The starting design was a 79-residue minibinder that lay against an exposed strand of its target, a 2'-5' RNA ligase superfamily protein from Actinomycetes.

Target sequence: MVQSVELLLDDELDDAVRREWQLLFDAGLPSQARHRGASNRPHVTLAVADDFTDLDARIGTLPVPLFPIRLGPLVVFRGRHATLARLVIPSAELLDAHTAVASLVGTARGVRPHTAPGHWTPHVTLARRMTDDELGSAIELLHSEPGILVGETSALRRWDGDGKVEWLVGHAAQNP

Starting design: MKVEIIKEEKPPLVIIKIDNPDYPYDEIIVIFPVESGKPKVEVKEVEGYDGIVIELEGIKVIVEVPRKGEKVEIIDNFN

Folding the sequences together gives this model.
């Protein structure tokens, strides 16, 4: 199934992304707003694998990477269907955080190549499984939105897609 | 790897298509809304970044890392 480590965004940037989710949803288009649950929130995926067994203790020792983050232009990852996202504008802090996580989990079973070092395109997803017609409509809708969304990272999150469980990880994010 | 730069007029966009990226994608497309006119677009490999750096009007993004030894072919369709 799916195991991931993800960056979460501060409340203001989270709200800004959710407003774009809502714009798509209100237009009758695919959107992340369609998903229910407390775990459904804007995030930047740092690594994905099939299994993180024996790695979670080490993931928990990572410092939570807290830094300014900017979301920039729209990006489309195109295959059979399209995923629409905002690209993250890179910074030294972002690339360092990705390297730390990717190096730690690089030997995990089923590590996804598009989150591995050297193949990673950082993004925040807006919608998945779009047709070409839906994509065109979404781009025209979002064209007038701000070109850059600004905020800070707020937490490092582990997602267990098998158990459908999320929890915060890292030094500053550990809760009693 | 091929990087194609396309300008659209309605709505005014600069579109950067990256063909033959790594799995799992067939294509990655970056879409910059622009004011009218012909903006400057630069696609380059830059020391210290893992990927192709796209720079448009002071905004830099990193999208893809070419495979070791792979040439990046840039096709500018502005002209």
């Amino acid at each position: 199934m799916v195991q991931s480590v993800e960056l979460l965004l501060d409340d203001e940037l989270d709200d800004a992304v959710r407003r774009e989710w809502q714009l798509l949803f209100d237009a009758g288009l695919p959107s992340q707003a369609r998903h229910r649950g407390a775990s459904n929130r804007p995030h930047v995926t740092l690594a994905v694998a099939d299994d993180f067994t024996d790695l979670d203790a080490r993931i928990g020792t990572l410092p939570v990477p807290l830094f300014p983050i900017r979301l920039g232009p729209l990006v489309v990852f195109r295959g059979r269907h399209a995923t629409l996202a905002r690209l993250v504008i890179p910074s030294a802090e972002l690339l360092d955080a990705h390297t730390a996580v990717a190096s730690l989990v690089g030997t995990a079973r089923g590590v996804r190549p598009h989150t591995a070092p050297g193949h990673w395109t950082p993004h925040v997803t807006l919608a998945r499984r779009m047709t070409d017609d839906e994509l065109g409509s979404a781009i025209e809708l979002l064209h007038s939105e701000p070109g850059i969304l600004v905020g800070e990272t707020s937490a490092l999150r582990r997602w267990d897609g098998d158990g459908k469980v999320e929890w915060l990880v890292g030094h500053a994010a550990q809760n009693p | 790897m091929k990087v194609e730069i396309i300008k659209e007029e309605k709505p005014p966009l600069v579109i950067i298509k990256i063909d033959n990226p790594d799995y799992p994608y067939d294509e990655i497309i970056v879409i910059f809304p622009v004011e009218s006119g012909k903006p400057k677009v630069e696609v380059k490999e830059v020391e210290g970044y893992d990927g192709i750096v796209i720079e448009l009007e002071g905004i830099k993004v990193i999208v893809e890392v070419p495979r070791k030894g792979e040439k990046v072919e840039i096709i500018d369709n502005f002209n």

The binder's third strand, Asp26 to Ile31, formed backbone hydrogen bonds with target Leu74, Val76 and Arg78, and binder Glu27 added a salt bridge to that arginine. Alongside, Ile59, Val61 and Ile62 of the binder's sixth strand covered a hydrophobic target patch around Pro73, Leu87, Ile89 and Pro90. All structures and binding outcomes here are predictions, with no measurement behind them. Each candidate was made from the current lead, initially this design, and compared with it.

The first candidate combined Pro12→Ile and Ile31→Trp, and computed binding was essentially unchanged. Position 12, in the second strand, had no lasting contact in either form. Tryptophan kept the backbone bond to target Leu74 and the contact with Ile139 while also reaching Val76, but the added packing brought no benefit. Neither mutation was kept.

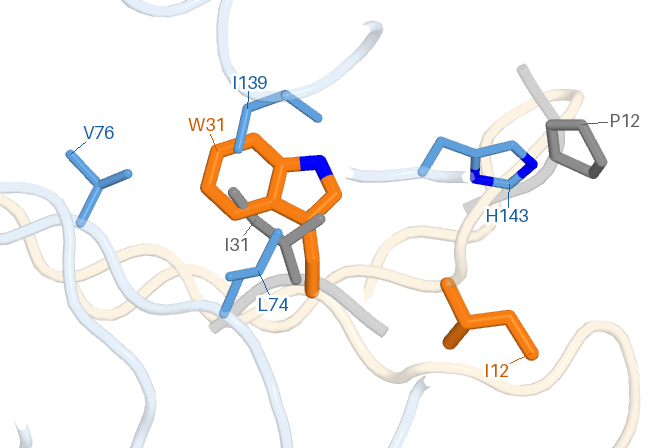
Ile31→Trp and Pro12→Ile near target Leu74, Val76, Ile139 and His143, with old side chains gray, new ones orange and target residues blue. These views use one predicted model apiece and draw its polar contacts as dashes; a bond that most other predictions lack is treated as absent in the text.

Tyr25→His had a neutral predicted effect and was set aside. In the loop before the third strand, tyrosine had rested against target Phe77 and His114. The smaller ring retained only Phe77, and binder Pro24 also left His114, suggesting that those histidine contacts contributed little.

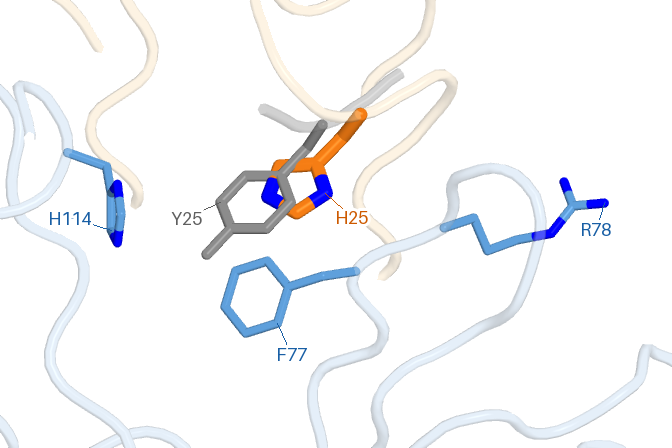
Tyr25→His beside target Phe77, Arg78 and His114.

With Pro11→Gln and Ile31→Lys, computed binding went up, and both entered the current lead. Glutamine only grazed target His143, where proline had packed. Lysine preserved the bond to target Leu74 and the contact with Ile139, while binder Pro33 settled against target Pro73 and Gly147. Lysine's hydrocarbon stem can pack while its charged tip stays in water, which may suit this site, although this comparison could not separate the mutations.

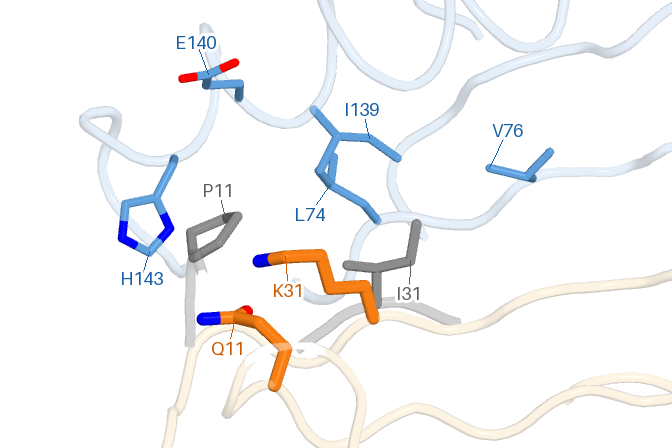
Ile31→Lys and Pro11→Gln near target Leu74, Ile139, Glu140 and His143.

Glu27→Ile was expected to reduce affinity sharply and was rejected. Glutamate had held target Arg78 through both backbone pairing and a salt bridge. The candidate could not be placed reliably, so its contacts were unknown, but removing the arginine's charge partner was a plausible cause.

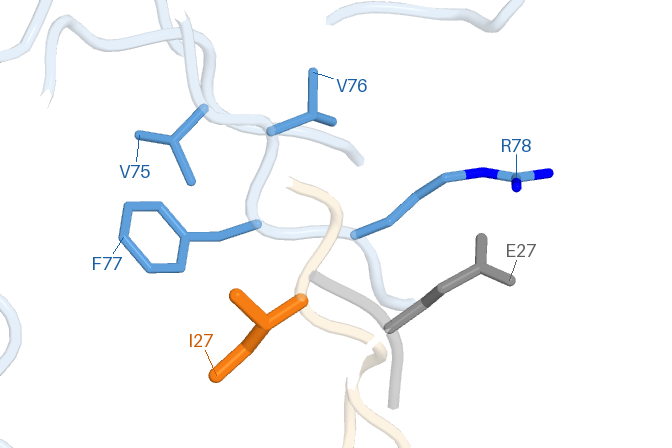
Glu27→Ile laid onto the earlier design's pose, beside target Val76, Phe77 and Arg78.

The pair Glu64→Ala and Arg67→Lys scored about level with the current lead, which stayed in place. Glutamate had only brushed target His119 and Thr121, whereas alanine made a backbone hydrogen bond to Thr121. Position 67 had no stable contact before or after, so neither loop side chain seemed important in this design.

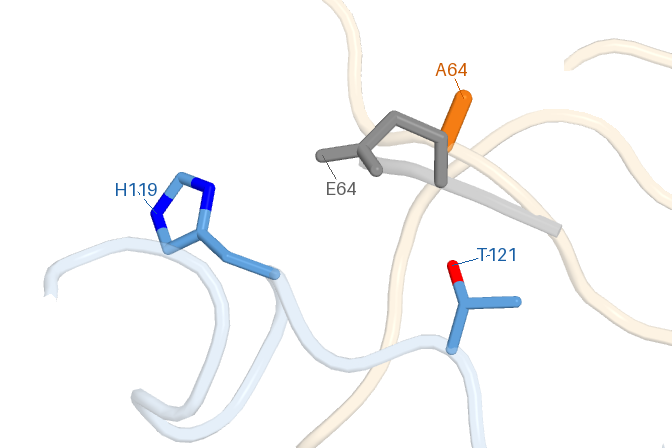
Glu64→Ala near target His119 and Thr121.

Val61→Met was far inferior by the score and was discarded. In the sixth strand, valine had fitted against target Pro73, Leu87 and Ile89. Methionine exchanged Ile89 for Pro90, and binder Ile59 lost target Pro73. A long, flexible side chain probably matched this patch less well than a compact, branched one.

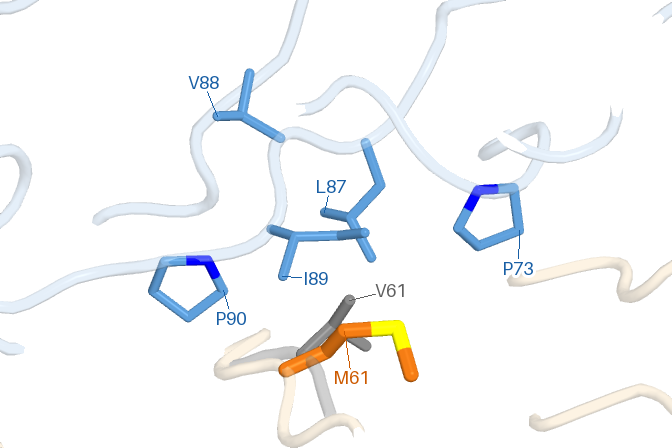
Val61→Met against target Pro73, Leu87, Ile89 and Pro90.

Computed binding fell steeply with Val30→Tyr and Lys31→Met, and neither advanced. Tyrosine added target Val75 and Thr121 to valine's Leu87 contact, and methionine packed against Leu74 and Val76 as well as Ile139. However, binder Pro33 and Val61 both lost target Pro73. Extra bulk on the paired strand may have disturbed the neighboring fit, though either mutation could have been responsible.

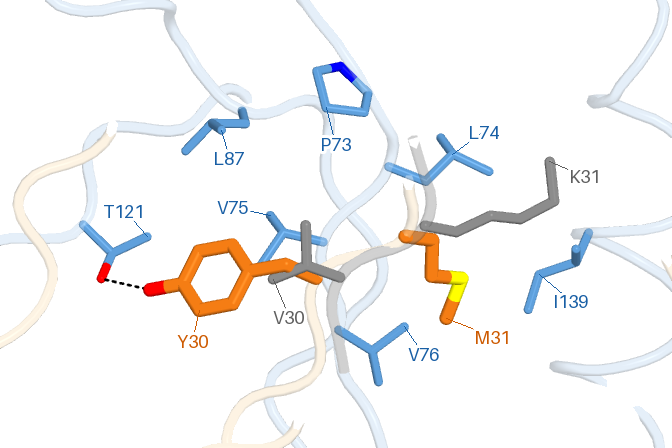
Lys31→Met and Val30→Tyr among target Leu74, Val75, Leu87, Thr121 and Ile139.

Phe32→Tyr made no appreciable difference to predicted affinity and was not retained. Just beyond the third strand, either ring lay against target Pro73. Binder Pro33 and Ile59 lost touch with that proline, and the added hydroxyl found no hydrogen-bond partner on the target.

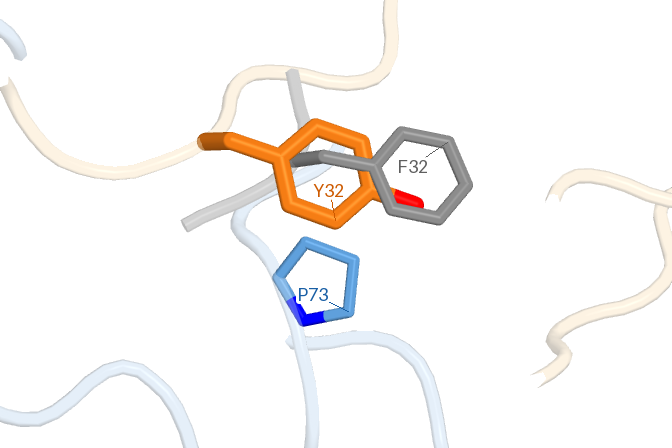
Phe32→Tyr next to target Pro73.

For Lys31→Gln with Val63→Ala, the predicted effect was strongly negative, and the current lead stood. Glutamine kept the backbone bond to target Leu74 but lost Ile139. In the sixth strand, alanine made a backbone bond to target Thr121 in place of valine's packing. Both positions gave up side-chain contact, and either loss might explain the decline.

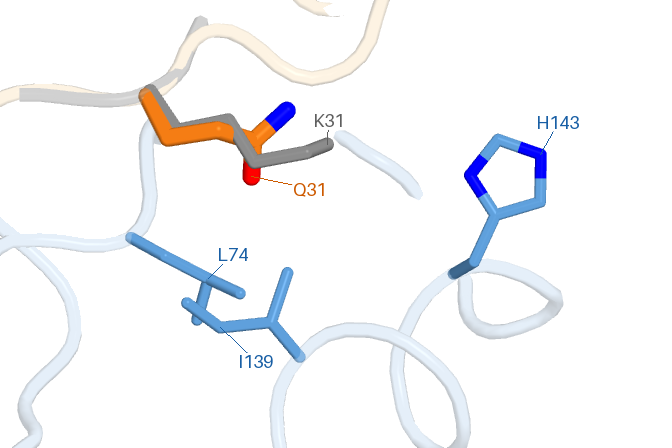
Lys31→Gln near target Leu74, Ile139 and His143.

Ile29→Tyr and Val46→Phe together lowered computed binding and were dropped. Tyrosine maintained the backbone bond to target Val76 and added packing against Val76 and Arg78. Position 46, in the fourth strand, had no persistent contact either way. These contacts did not explain the loss.

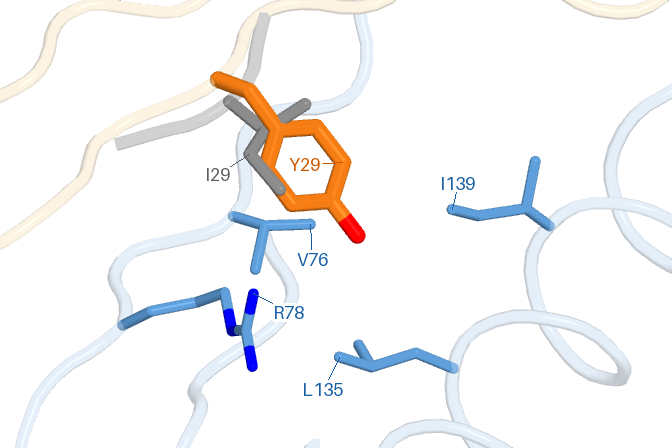
Ile29→Tyr beside target Val76, Arg78, Leu135 and Ile139.

A candidate carrying Ile28→Phe and Lys31→Leu was expected to reduce affinity greatly and went no further. Phenylalanine reached beyond target Phe77 to Val75 and Thr121, while leucine added packing against Leu74. Meanwhile binder Val30 lost target Leu87, and binder Pro33 lost target Pro73 and Gly147. Again a larger strand residue may have displaced its neighbors, but its effect was not isolated.

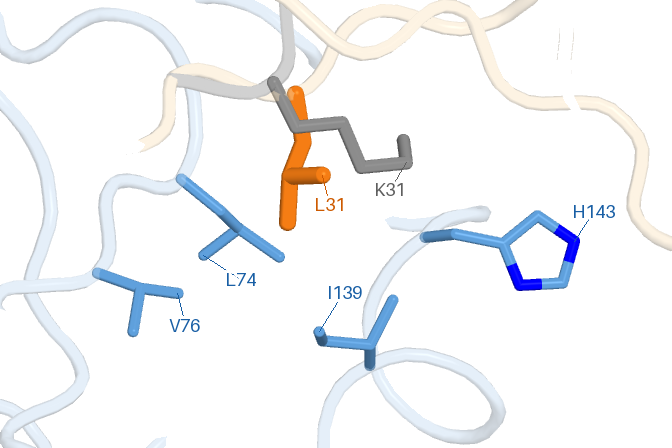
Lys31→Leu near target Leu74, Val76, Ile139 and His143.

Computed binding held steady with Val65→Gln, so valine remained. This loop residue had scarcely reached target Gly118, and the longer glutamine lay against both Gly118 and His119. Simply touching more of that target loop appeared to be worth little.

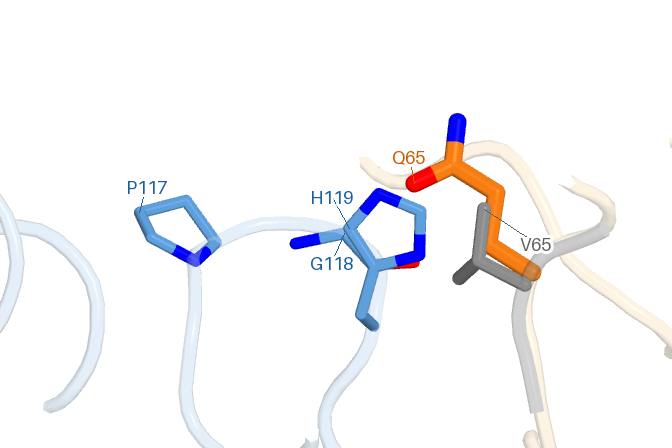
Val65→Gln alongside target Pro117, Gly118 and His119.

Glu47→Arg was expected to enhance affinity and joined the current lead. The loop glutamate had made no sustained contact. Arginine packed against target Leu95, His98 and Pro117, and hydrogen-bonded to His98, Thr99 and the Leu95 backbone. Its reach and hydrogen-bond donors probably let it anchor to this helix. Binder Tyr23 also gained packing and a hydrogen bond with target His119.

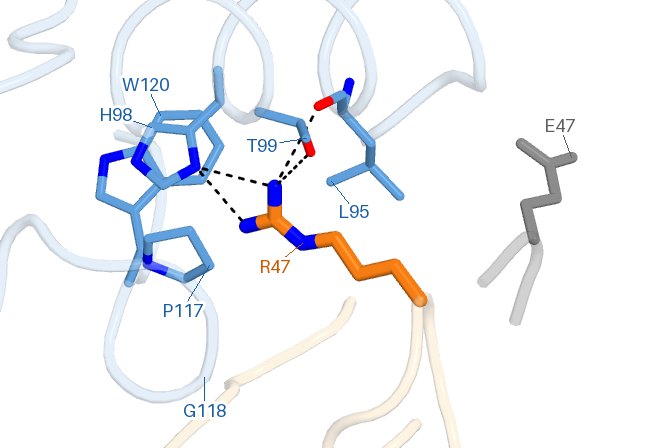
Glu47→Arg with the old binder laid onto the new pose, near target Leu95, His98, Thr99 and Pro117.

Combining the reversal Arg47→Glu with Glu64→Gln sent computed binding far down, and both were rejected. Position 47 lost its hydrogen bonds and touched only target Leu95. In the current lead, binder Glu64 bonded to the backbones of target Gly118, His119 and Trp120; glutamine replaced these links with a backbone bond to Thr121. Losing arginine likely mattered, given the preceding result, but the share due to position 64 was unresolved.

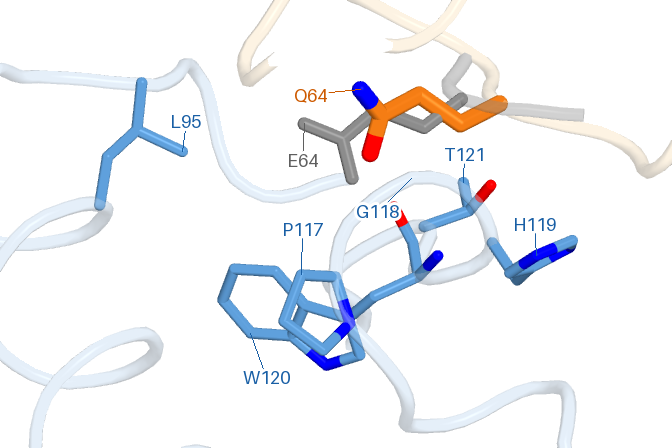
Glu64→Gln beside target Gly118, His119, Trp120 and Thr121.

Pro24→Lys was comparable by the score and was not adopted. Both loop residues leaned on target His114, and a new hydrogen bond from binder Gln11 to target His143 brought no evident advantage.

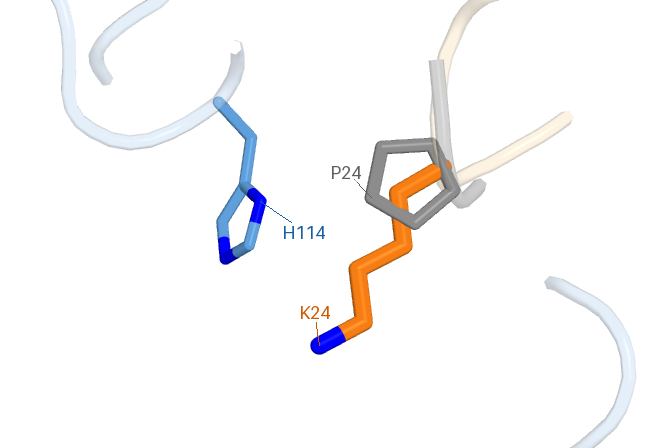
Pro24→Lys next to target His114.

The predicted effect of Val61→Ile was negligible, leaving valine in place. Isoleucine lost target Pro90 but retained Pro73, Leu87 and Ile89. Unlike methionine, it shares valine's branching close to the backbone, which may explain why the patch accepted it.

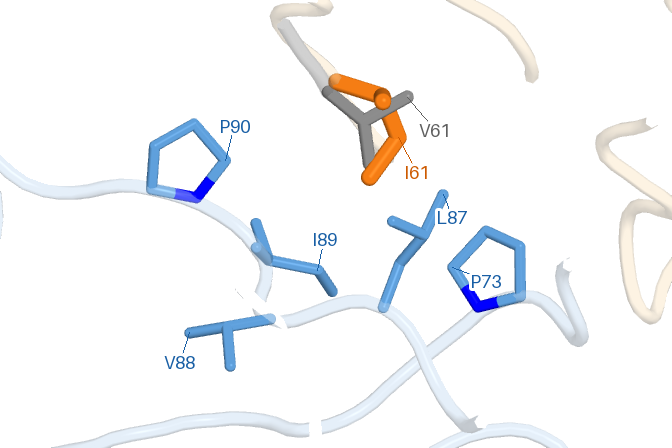
Val61→Ile against target Pro73, Leu87, Ile89 and Pro90.

Lys31→Ile, restoring the starting residue, was inferior by the score, so lysine stayed. Both bonded to target Leu74 and touched Ile139, but binder Tyr23 lost target His114 and His119. This single mutation showed a predicted preference for lysine, although the local contacts did not reveal why.

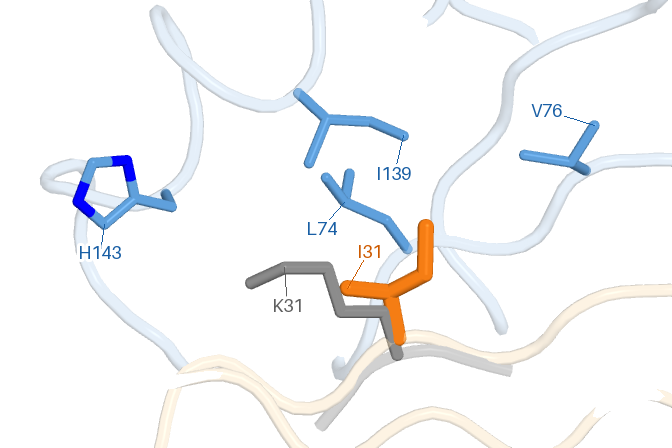
Lys31→Ile near target Leu74, Val76, Ile139 and His143.

Pro24→Gln with Glu64→Ile had a negative predicted effect, and neither was kept. Glutamine added a hydrogen bond to target His114. Isoleucine bonded through its backbone to target Thr121 but lost glutamate's links to Gly118, His119 and Trp120, and binder Tyr23 also let go of the target. These losses may have outweighed the new bonds.

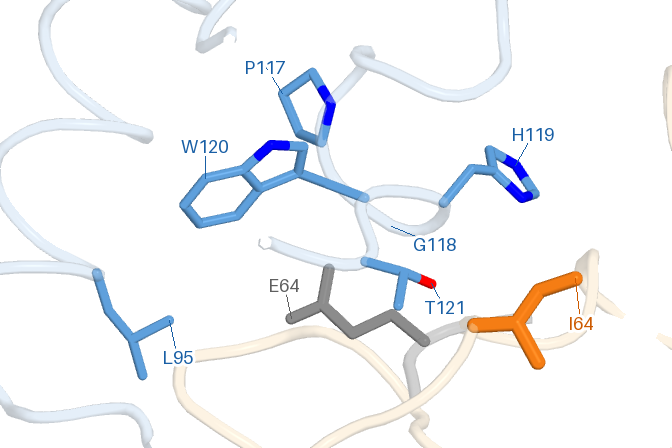
Glu64→Ile beside target Gly118, His119, Trp120 and Thr121.

The best design overall carried Pro11→Gln, Ile31→Lys and Glu47→Arg. It was far superior to the start by the score, with a confidently predicted interface.

Final design: MKVEIIKEEKQPLVIIKIDNPDYPYDEIIVKFPVESGKPKVEVKEVRGYDGIVIELEGIKVIVEVPRKGEKVEIIDNFN

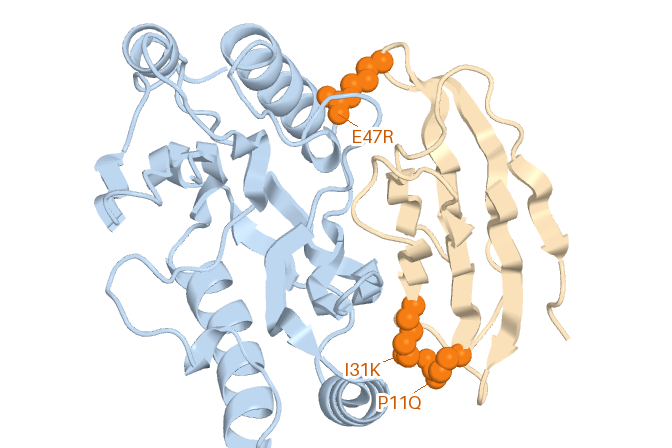
The whole final complex, with the target pale blue, the binder pale orange and side chains that differ from the start as orange spheres.

Against this target, the predictions favor a binder strand whose backbone pairs with target Leu74, Val76 and Arg78, with glutamate at binder position 27 to meet the arginine. At position 31 they prefer lysine to isoleucine. They also favor a branched hydrophobic residue, valine or isoleucine, at position 61 over target Pro73, Leu87 and Ile89, and arginine at 47 to hydrogen-bond with the helix bearing target Leu95, His98 and Thr99. With that arginine present, binder Glu64 appears worth keeping against the target's Gly118 to Trp120 loop, though it was never changed alone.

The predictions argue against isoleucine at binder position 27 and methionine at 61. Less certainly, because these came in pairs, they disfavor aromatic residues at 28 to 30 and alanine at 63. Binder loop positions 24, 25, 32 and 65 accepted the substitutions tried without gain. Added contact alone was a poor guide to computed binding, which tended to favor an undisturbed, compact core with well-placed polar side chains around it.